Nanobody mutations at an interface with the RelE toxin

The target is the addiction module toxin RelE from the Patescibacteria group.

Target sequence: MKVIYHPEVEEKIRSLPDEDRARVVKVIDLFSDYKFRLTQIYLKKITKDIWELRGGRYRLLFGIIDRNIIVVTMFRKQTQRTPIREIKLAVRRFKDYEI

Starting nanobody, numbered sequentially along the chain: QVQLQESGGGLVQAGGSLRLSCAASGRIRSIPAMGWYRQAPGKEREFVATIFGRRIKIYADSVKGRFTISRDNAKNTVYLQMNSLKPEDTAVYYCAAVRRLYSVSDYSSPSTYDYWGQGTQVTVSS

Every structure and outcome here is a model's prediction, and none has been checked by experiment.

The first mutant, Gly53→Met in the nanobody's CDR2, is predicted to weaken binding. Gly53 only grazes the target's Asp96, Tyr97 and Ile99, and with methionine there is no reliable model of the complex. A long side chain may not fit so close to the target's C-terminal end. The starting design remains the incumbent, the best so far and the parent of each mutant until displaced.

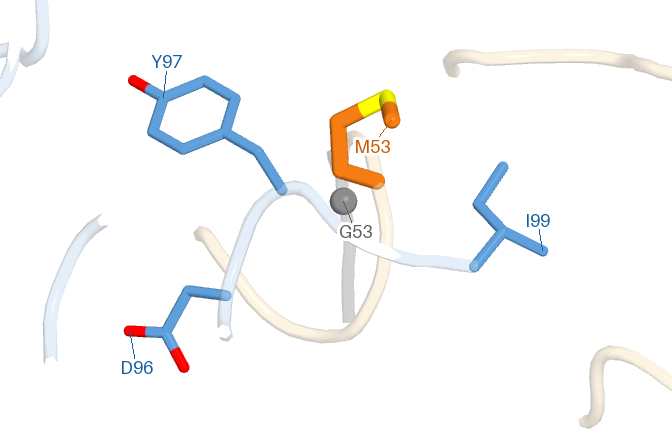
Gly53→Met, with the old residue in gray, the new one in orange and target Asp96, Tyr97 and Ile99 in blue. Here and below, any dashes link polar atoms that lie close in one sampled model; a bond that most other predictions lack is treated as absent in the text.

Arg29→Lys in CDR1 with Arg54→Tyr in CDR2 is expected to hurt. Arg29 has no lasting contact, but Arg54 lies against target Asp96, forming a salt bridge and a hydrogen bond between backbones. The mutant cannot be placed with confidence. Losing the charge at 54 is the likelier cause, though the two mutations are not separated.

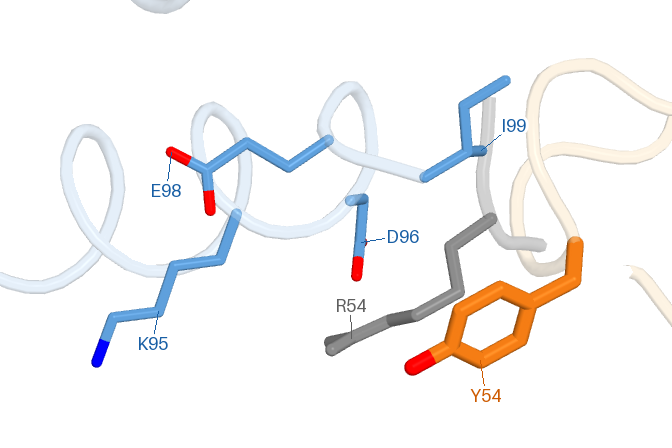
Arg54→Tyr, overlaid on the incumbent's pose, near target Lys95, Asp96, Glu98 and Ile99.

In CDR3, Arg100→Ser plus Leu101→Thr is predicted to be deleterious. Arg100 rests against target Lys2 despite their like charges, and Leu101 meets target Tyr97. The mutant has no well-defined binding mode. Serine should ease the repulsion, so trading leucine's hydrophobic surface for a small, polar threonine may cost more than that relief is worth.

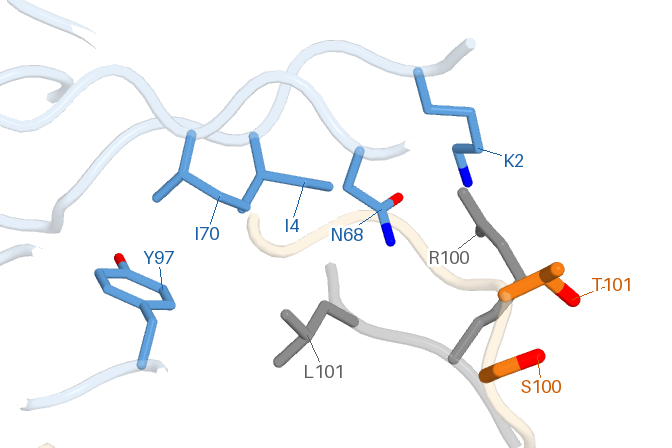
Arg100→Ser and Leu101→Thr, superimposed on the incumbent's pose, with target Lys2, Ile4 and Tyr97.

Arg55→Gly in CDR2 is predicted to be harmful. The arginine leans on target Asp96 and pairs with its charge, while the glycine mutant finds no convincing position. Glycine removes the salt bridge and probably loosens the loop as well.

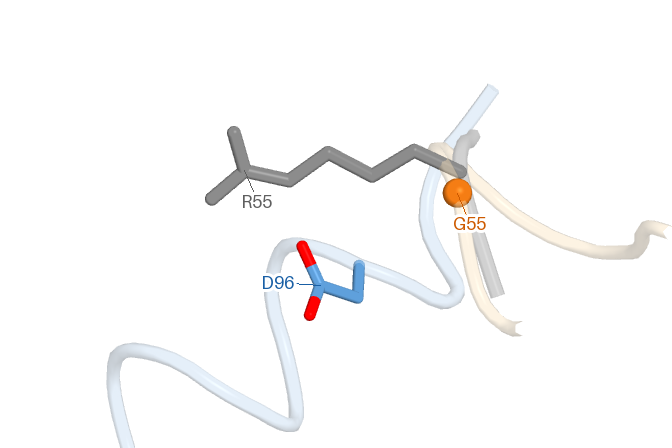
Arg55→Gly beside target Asp96.

Together, Arg100→Glu and Val104→Tyr in CDR3 are predicted to strengthen binding, and this mutant becomes the incumbent. Glu100 replaces the like-charge contact with a salt bridge to target Lys2. Tyr104 does what valine did, touching target Pro7 and hydrogen bonding through its backbone to target Glu10. Elsewhere in the nanobody, the Leu101 backbone gains a hydrogen bond to Lys2, and Arg55 loses its packing against target Asp96. The charge reversal is the plausible driver, but this pair alone cannot establish that.

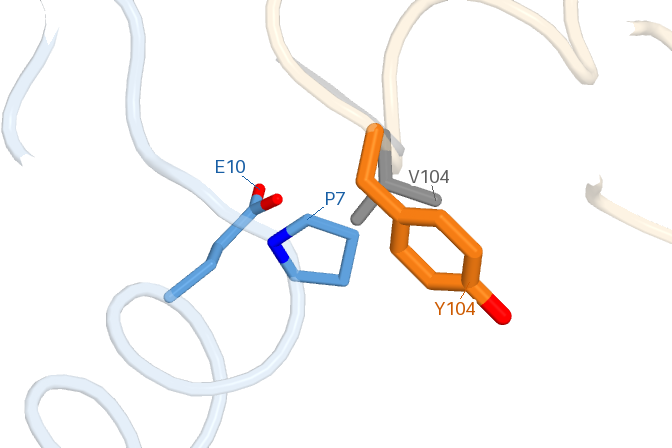
Val104→Tyr with target Pro7 and Glu10.

Ser103→Asn in CDR3 is expected to help, and it is carried forward. Serine hydrogen bonds to the backbone of target Tyr5. Asparagine keeps that interaction, also reaches the backbone of target Val3, and rests against Ile4 between them. Its amide can both donate and accept hydrogen bonds, which seems well suited to the backbone of this N-terminal strand.

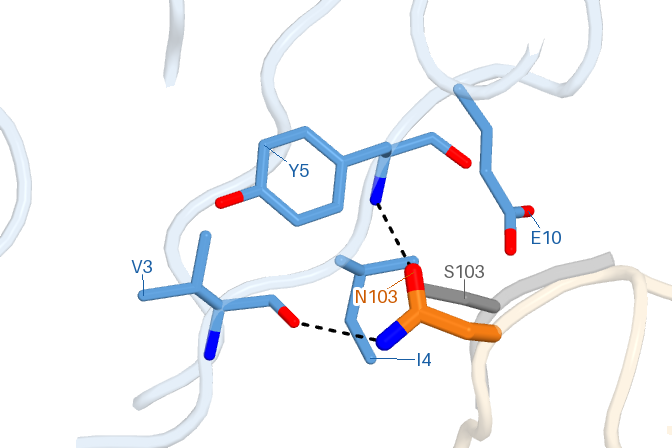
Ser103→Asn alongside target Val3, Ile4, Tyr5 and Glu10.

Combining Ile56→Leu in CDR2 with Tyr102→Asp in CDR3 is predicted to be strongly deleterious. Ile56 nestles among target Pro7, Asp96 and Tyr97, whereas Tyr102 just brushes target Lys2 and Ile4. No dependable complex emerges for the mutant. Leucine's different branching could spoil the fit, or aspartate could be unwelcome beside the hydrophobic Ile4.

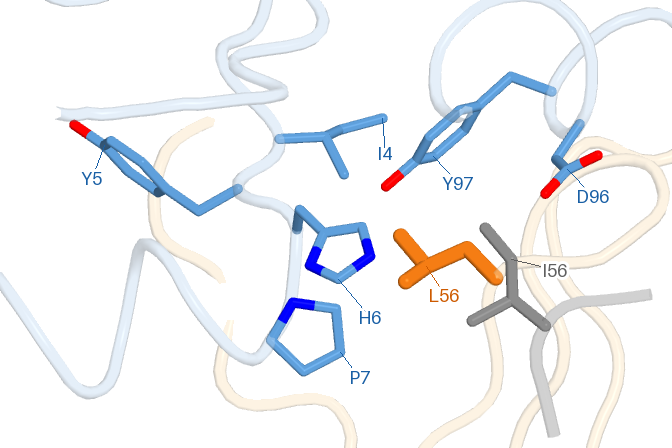
Ile56→Leu among target residues including Pro7, Asp96 and Tyr97.

Arg54→Ile with Glu100→Asp is expected to hurt badly. In the incumbent, Arg54 shares a backbone hydrogen bond with target Asp96 and lies along both Asp96 and Glu98, while Glu100 pairs with target Lys2. The mutant's placement is uncertain. Isoleucine removes a positive charge from an acidic neighborhood, and aspartate may be too short to reach the lysine well, so either could be responsible.

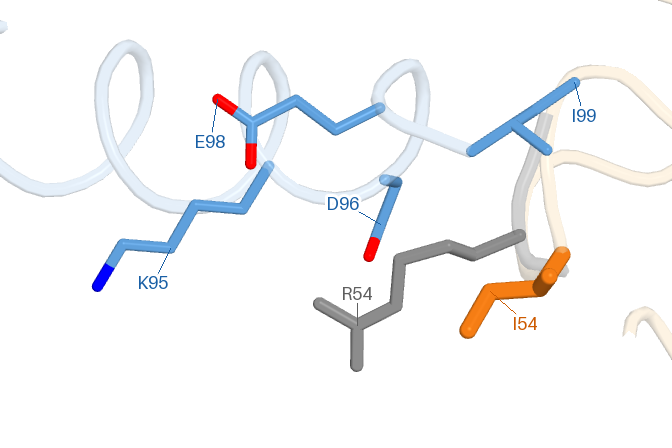
Arg54→Ile near target Lys95, Asp96, Glu98 and Ile99.

The CDR2 pair Gly53→Arg and Ile56→Arg is predicted to weaken binding greatly. Gly53 sits at the edge of target Asp96 and Tyr97, and Ile56 fits against those residues and Pro7. With two bulky, charged side chains there, the model settles on no clear arrangement. Crowding probably outweighs any attraction to Asp96.

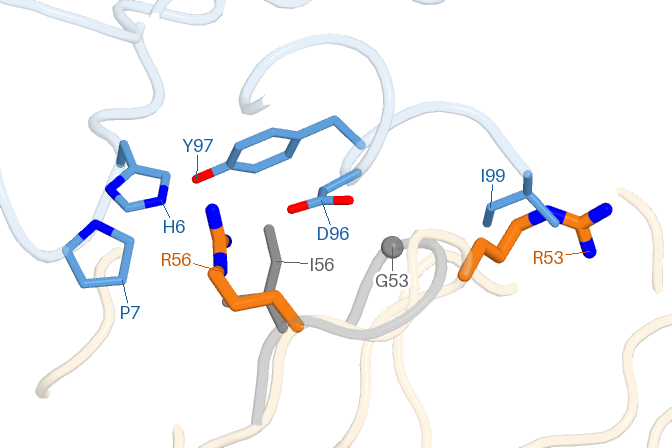
Gly53→Arg and Ile56→Arg, overlaid on the incumbent's pose, with target Pro7, Asp96, Tyr97 and Ile99.

Ile56→Val alone is predicted to be harmful. Valine still contacts target Pro7, Asp96 and Tyr97. The nanobody even gains hydrogen bonds, from Arg54 to the backbone of target Lys95 and between the backbones of Arg55 and target Asp96. These contacts do not explain the loss, though valine, one carbon smaller, may fill the space less completely.

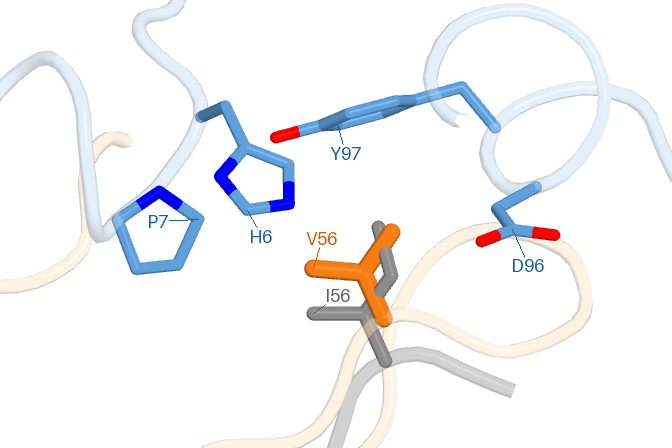
Ile56→Val with target His6, Pro7, Asp96 and Tyr97.

The reversion Tyr104→Val is predicted to be beneficial, giving a new incumbent. Both residues sit against Pro7 in a target helix, so the contacts offer no clear reason. The aromatic ring appears unnecessary, which suggests that Glu100 was the useful half of the earlier pair.

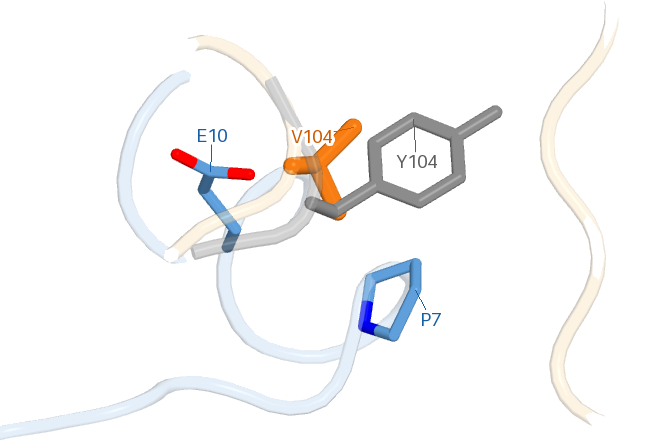
Tyr104→Val next to target Pro7 and Glu10.

Tyr102→Val in CDR3 is expected to hurt. Tyrosine and valine alike make only glancing contact with target Lys2 and Ile4, leaving the result unexplained. The tyrosine might help shape the loop.

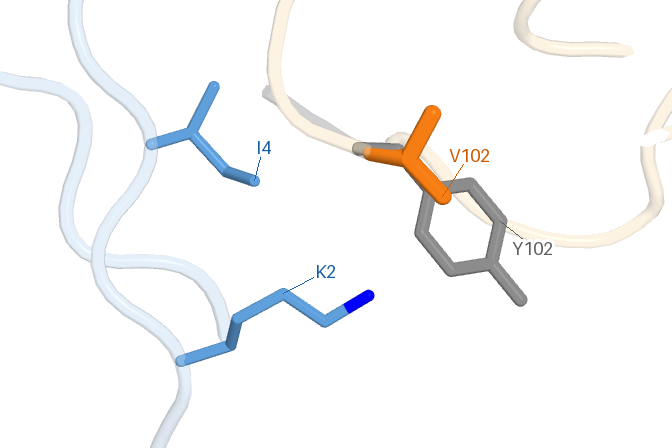
Tyr102→Val beside target Lys2 and Ile4.

A mutant carrying Ser30→His in CDR1 and Tyr102→Asn is predicted to be very harmful. Ser30 touches the target's terminal Ile99, and Tyr102 skims target Lys2 and Ile4. After the mutations, no trustworthy pose remains. The result fits a preference for tyrosine at 102, but the larger histidine at 30 may contribute too.

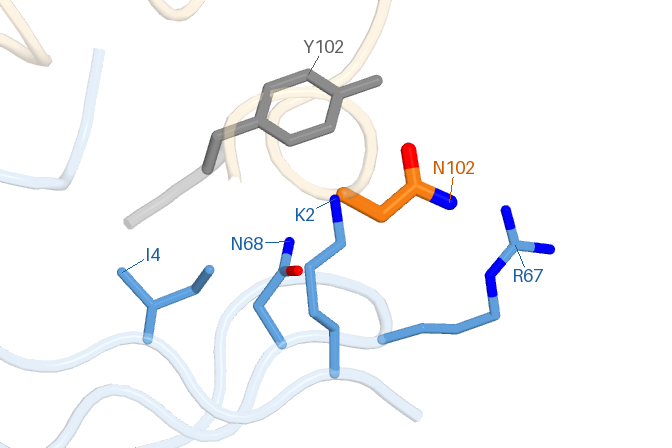
Tyr102→Asn, superimposed on the incumbent's pose, with target Lys2, Ile4, Arg67 and Asn68.

Phe52→Ile in CDR2 with Asp106→Glu in CDR3 is predicted to strengthen binding, and both pass into the incumbent. Phe52 contacts target Pro7 and Tyr97, while isoleucine keeps only Tyr97. Neither acidic residue at 106 engages the target consistently. The contacts do not account for the gain, and neither mutation can take the credit alone.

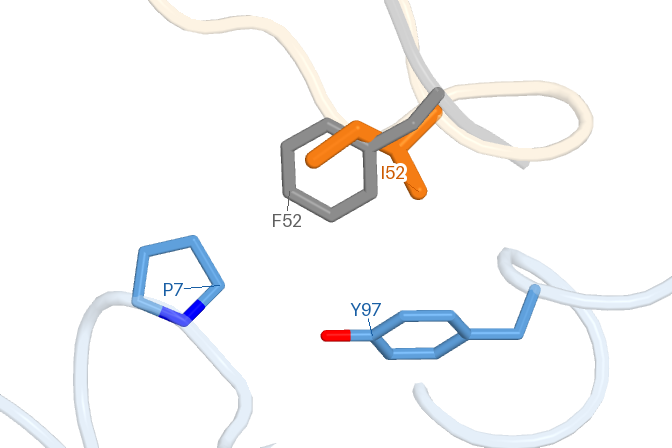
Phe52→Ile with target Pro7 and Tyr97.

Asn103→Pro is predicted to be severely deleterious. The hydrogen bonds to the backbone of target Val3 and Tyr5 disappear, and proline scarcely reaches target Ile4. The nanobody's Leu101 also loses target Tyr97. New contacts from Arg54 to target Ile99 and from the Arg55 backbone to that of target Asp96 apparently cannot compensate. Proline has no hydrogen bond donor and may also distort CDR3.

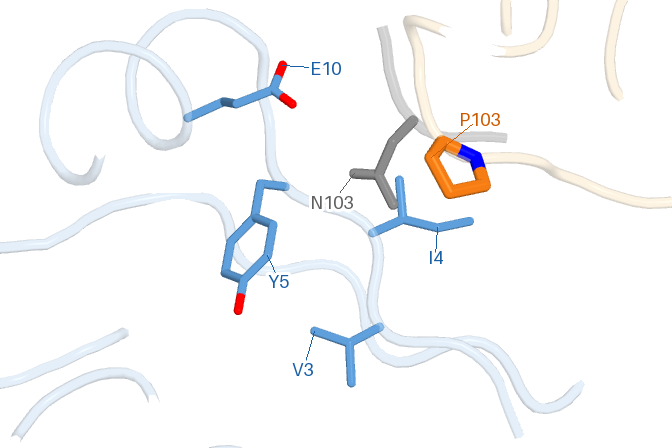
Asn103→Pro alongside target Val3, Ile4, Tyr5 and Glu10.

Ser30→Arg is predicted to be neutral, so the incumbent keeps its serine. That serine now has only a faint contact with target Ile99, whereas arginine forms a salt bridge with target Asp66. The cost of ordering and desolvating a long side chain may cancel the attraction.

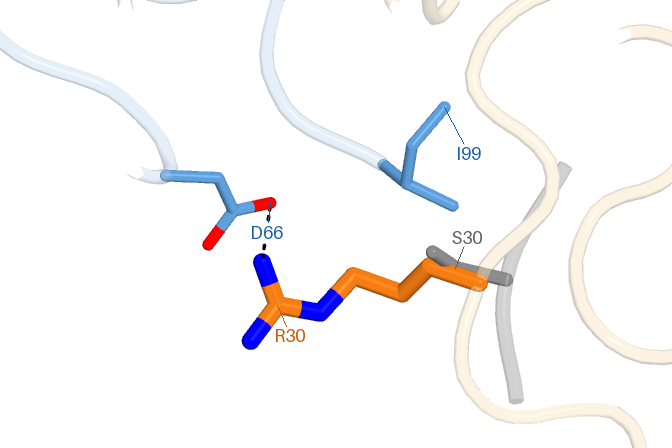
Ser30→Arg with target Asp66 and Ile99.

On its own, Ile56→Arg is expected to hurt a great deal. Isoleucine's fit against target Pro7, Asp96 and Tyr97 gives way to a complex that cannot be modelled reliably. A long, charged side chain seems a poor match for the proline and tyrosine rings, and this mutation could be enough to explain the earlier double arginine result.

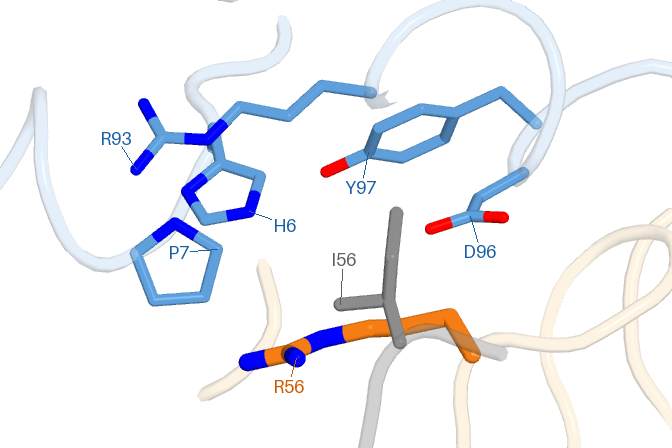
Ile56→Arg among target His6, Pro7, Arg93, Asp96 and Tyr97.

The best design overall carries Phe52→Ile, Arg100→Glu, Ser103→Asn and Asp106→Glu. It is predicted to bind far better than the start, with a confidently modelled interface.

Final sequence: QVQLQESGGGLVQAGGSLRLSCAASGRIRSIPAMGWYRQAPGKEREFVATIIGRRIKIYADSVKGRFTISRDNAKNTVYLQMNSLKPEDTAVYYCAAVRELYNVSEYSSPSTYDYWGQGTQVTVSS

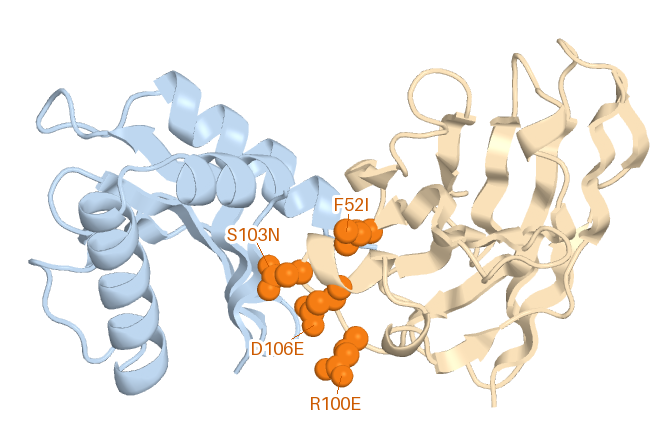
The final complex, with the target in pale blue, the nanobody in pale orange and side chains that differ from the start as orange spheres.

The predictions favor a binder that holds both the target's N-terminal strand and its C-terminal helix. Along the strand, they favor glutamate at nanobody position 100, opposite target Lys2, and asparagine at 103, bonding to the backbone of target Val3 and Tyr5. Around target Ile4, Pro7 and Tyr97, they favor aliphatic side chains, supplied by Ile52, Ile56, Leu101 and Val104. Position 56 looks especially particular, since even valine falls short. Near the target's acidic Asp96 and Glu98, they favor keeping the nanobody's Arg54 and Arg55.

The same predictions argue against bulk at binder position 53, arginine at 56, proline at 103 and probably a positive charge at 100. They also favor leaving the nanobody's Tyr102 in place, however slight its contact with the target appears.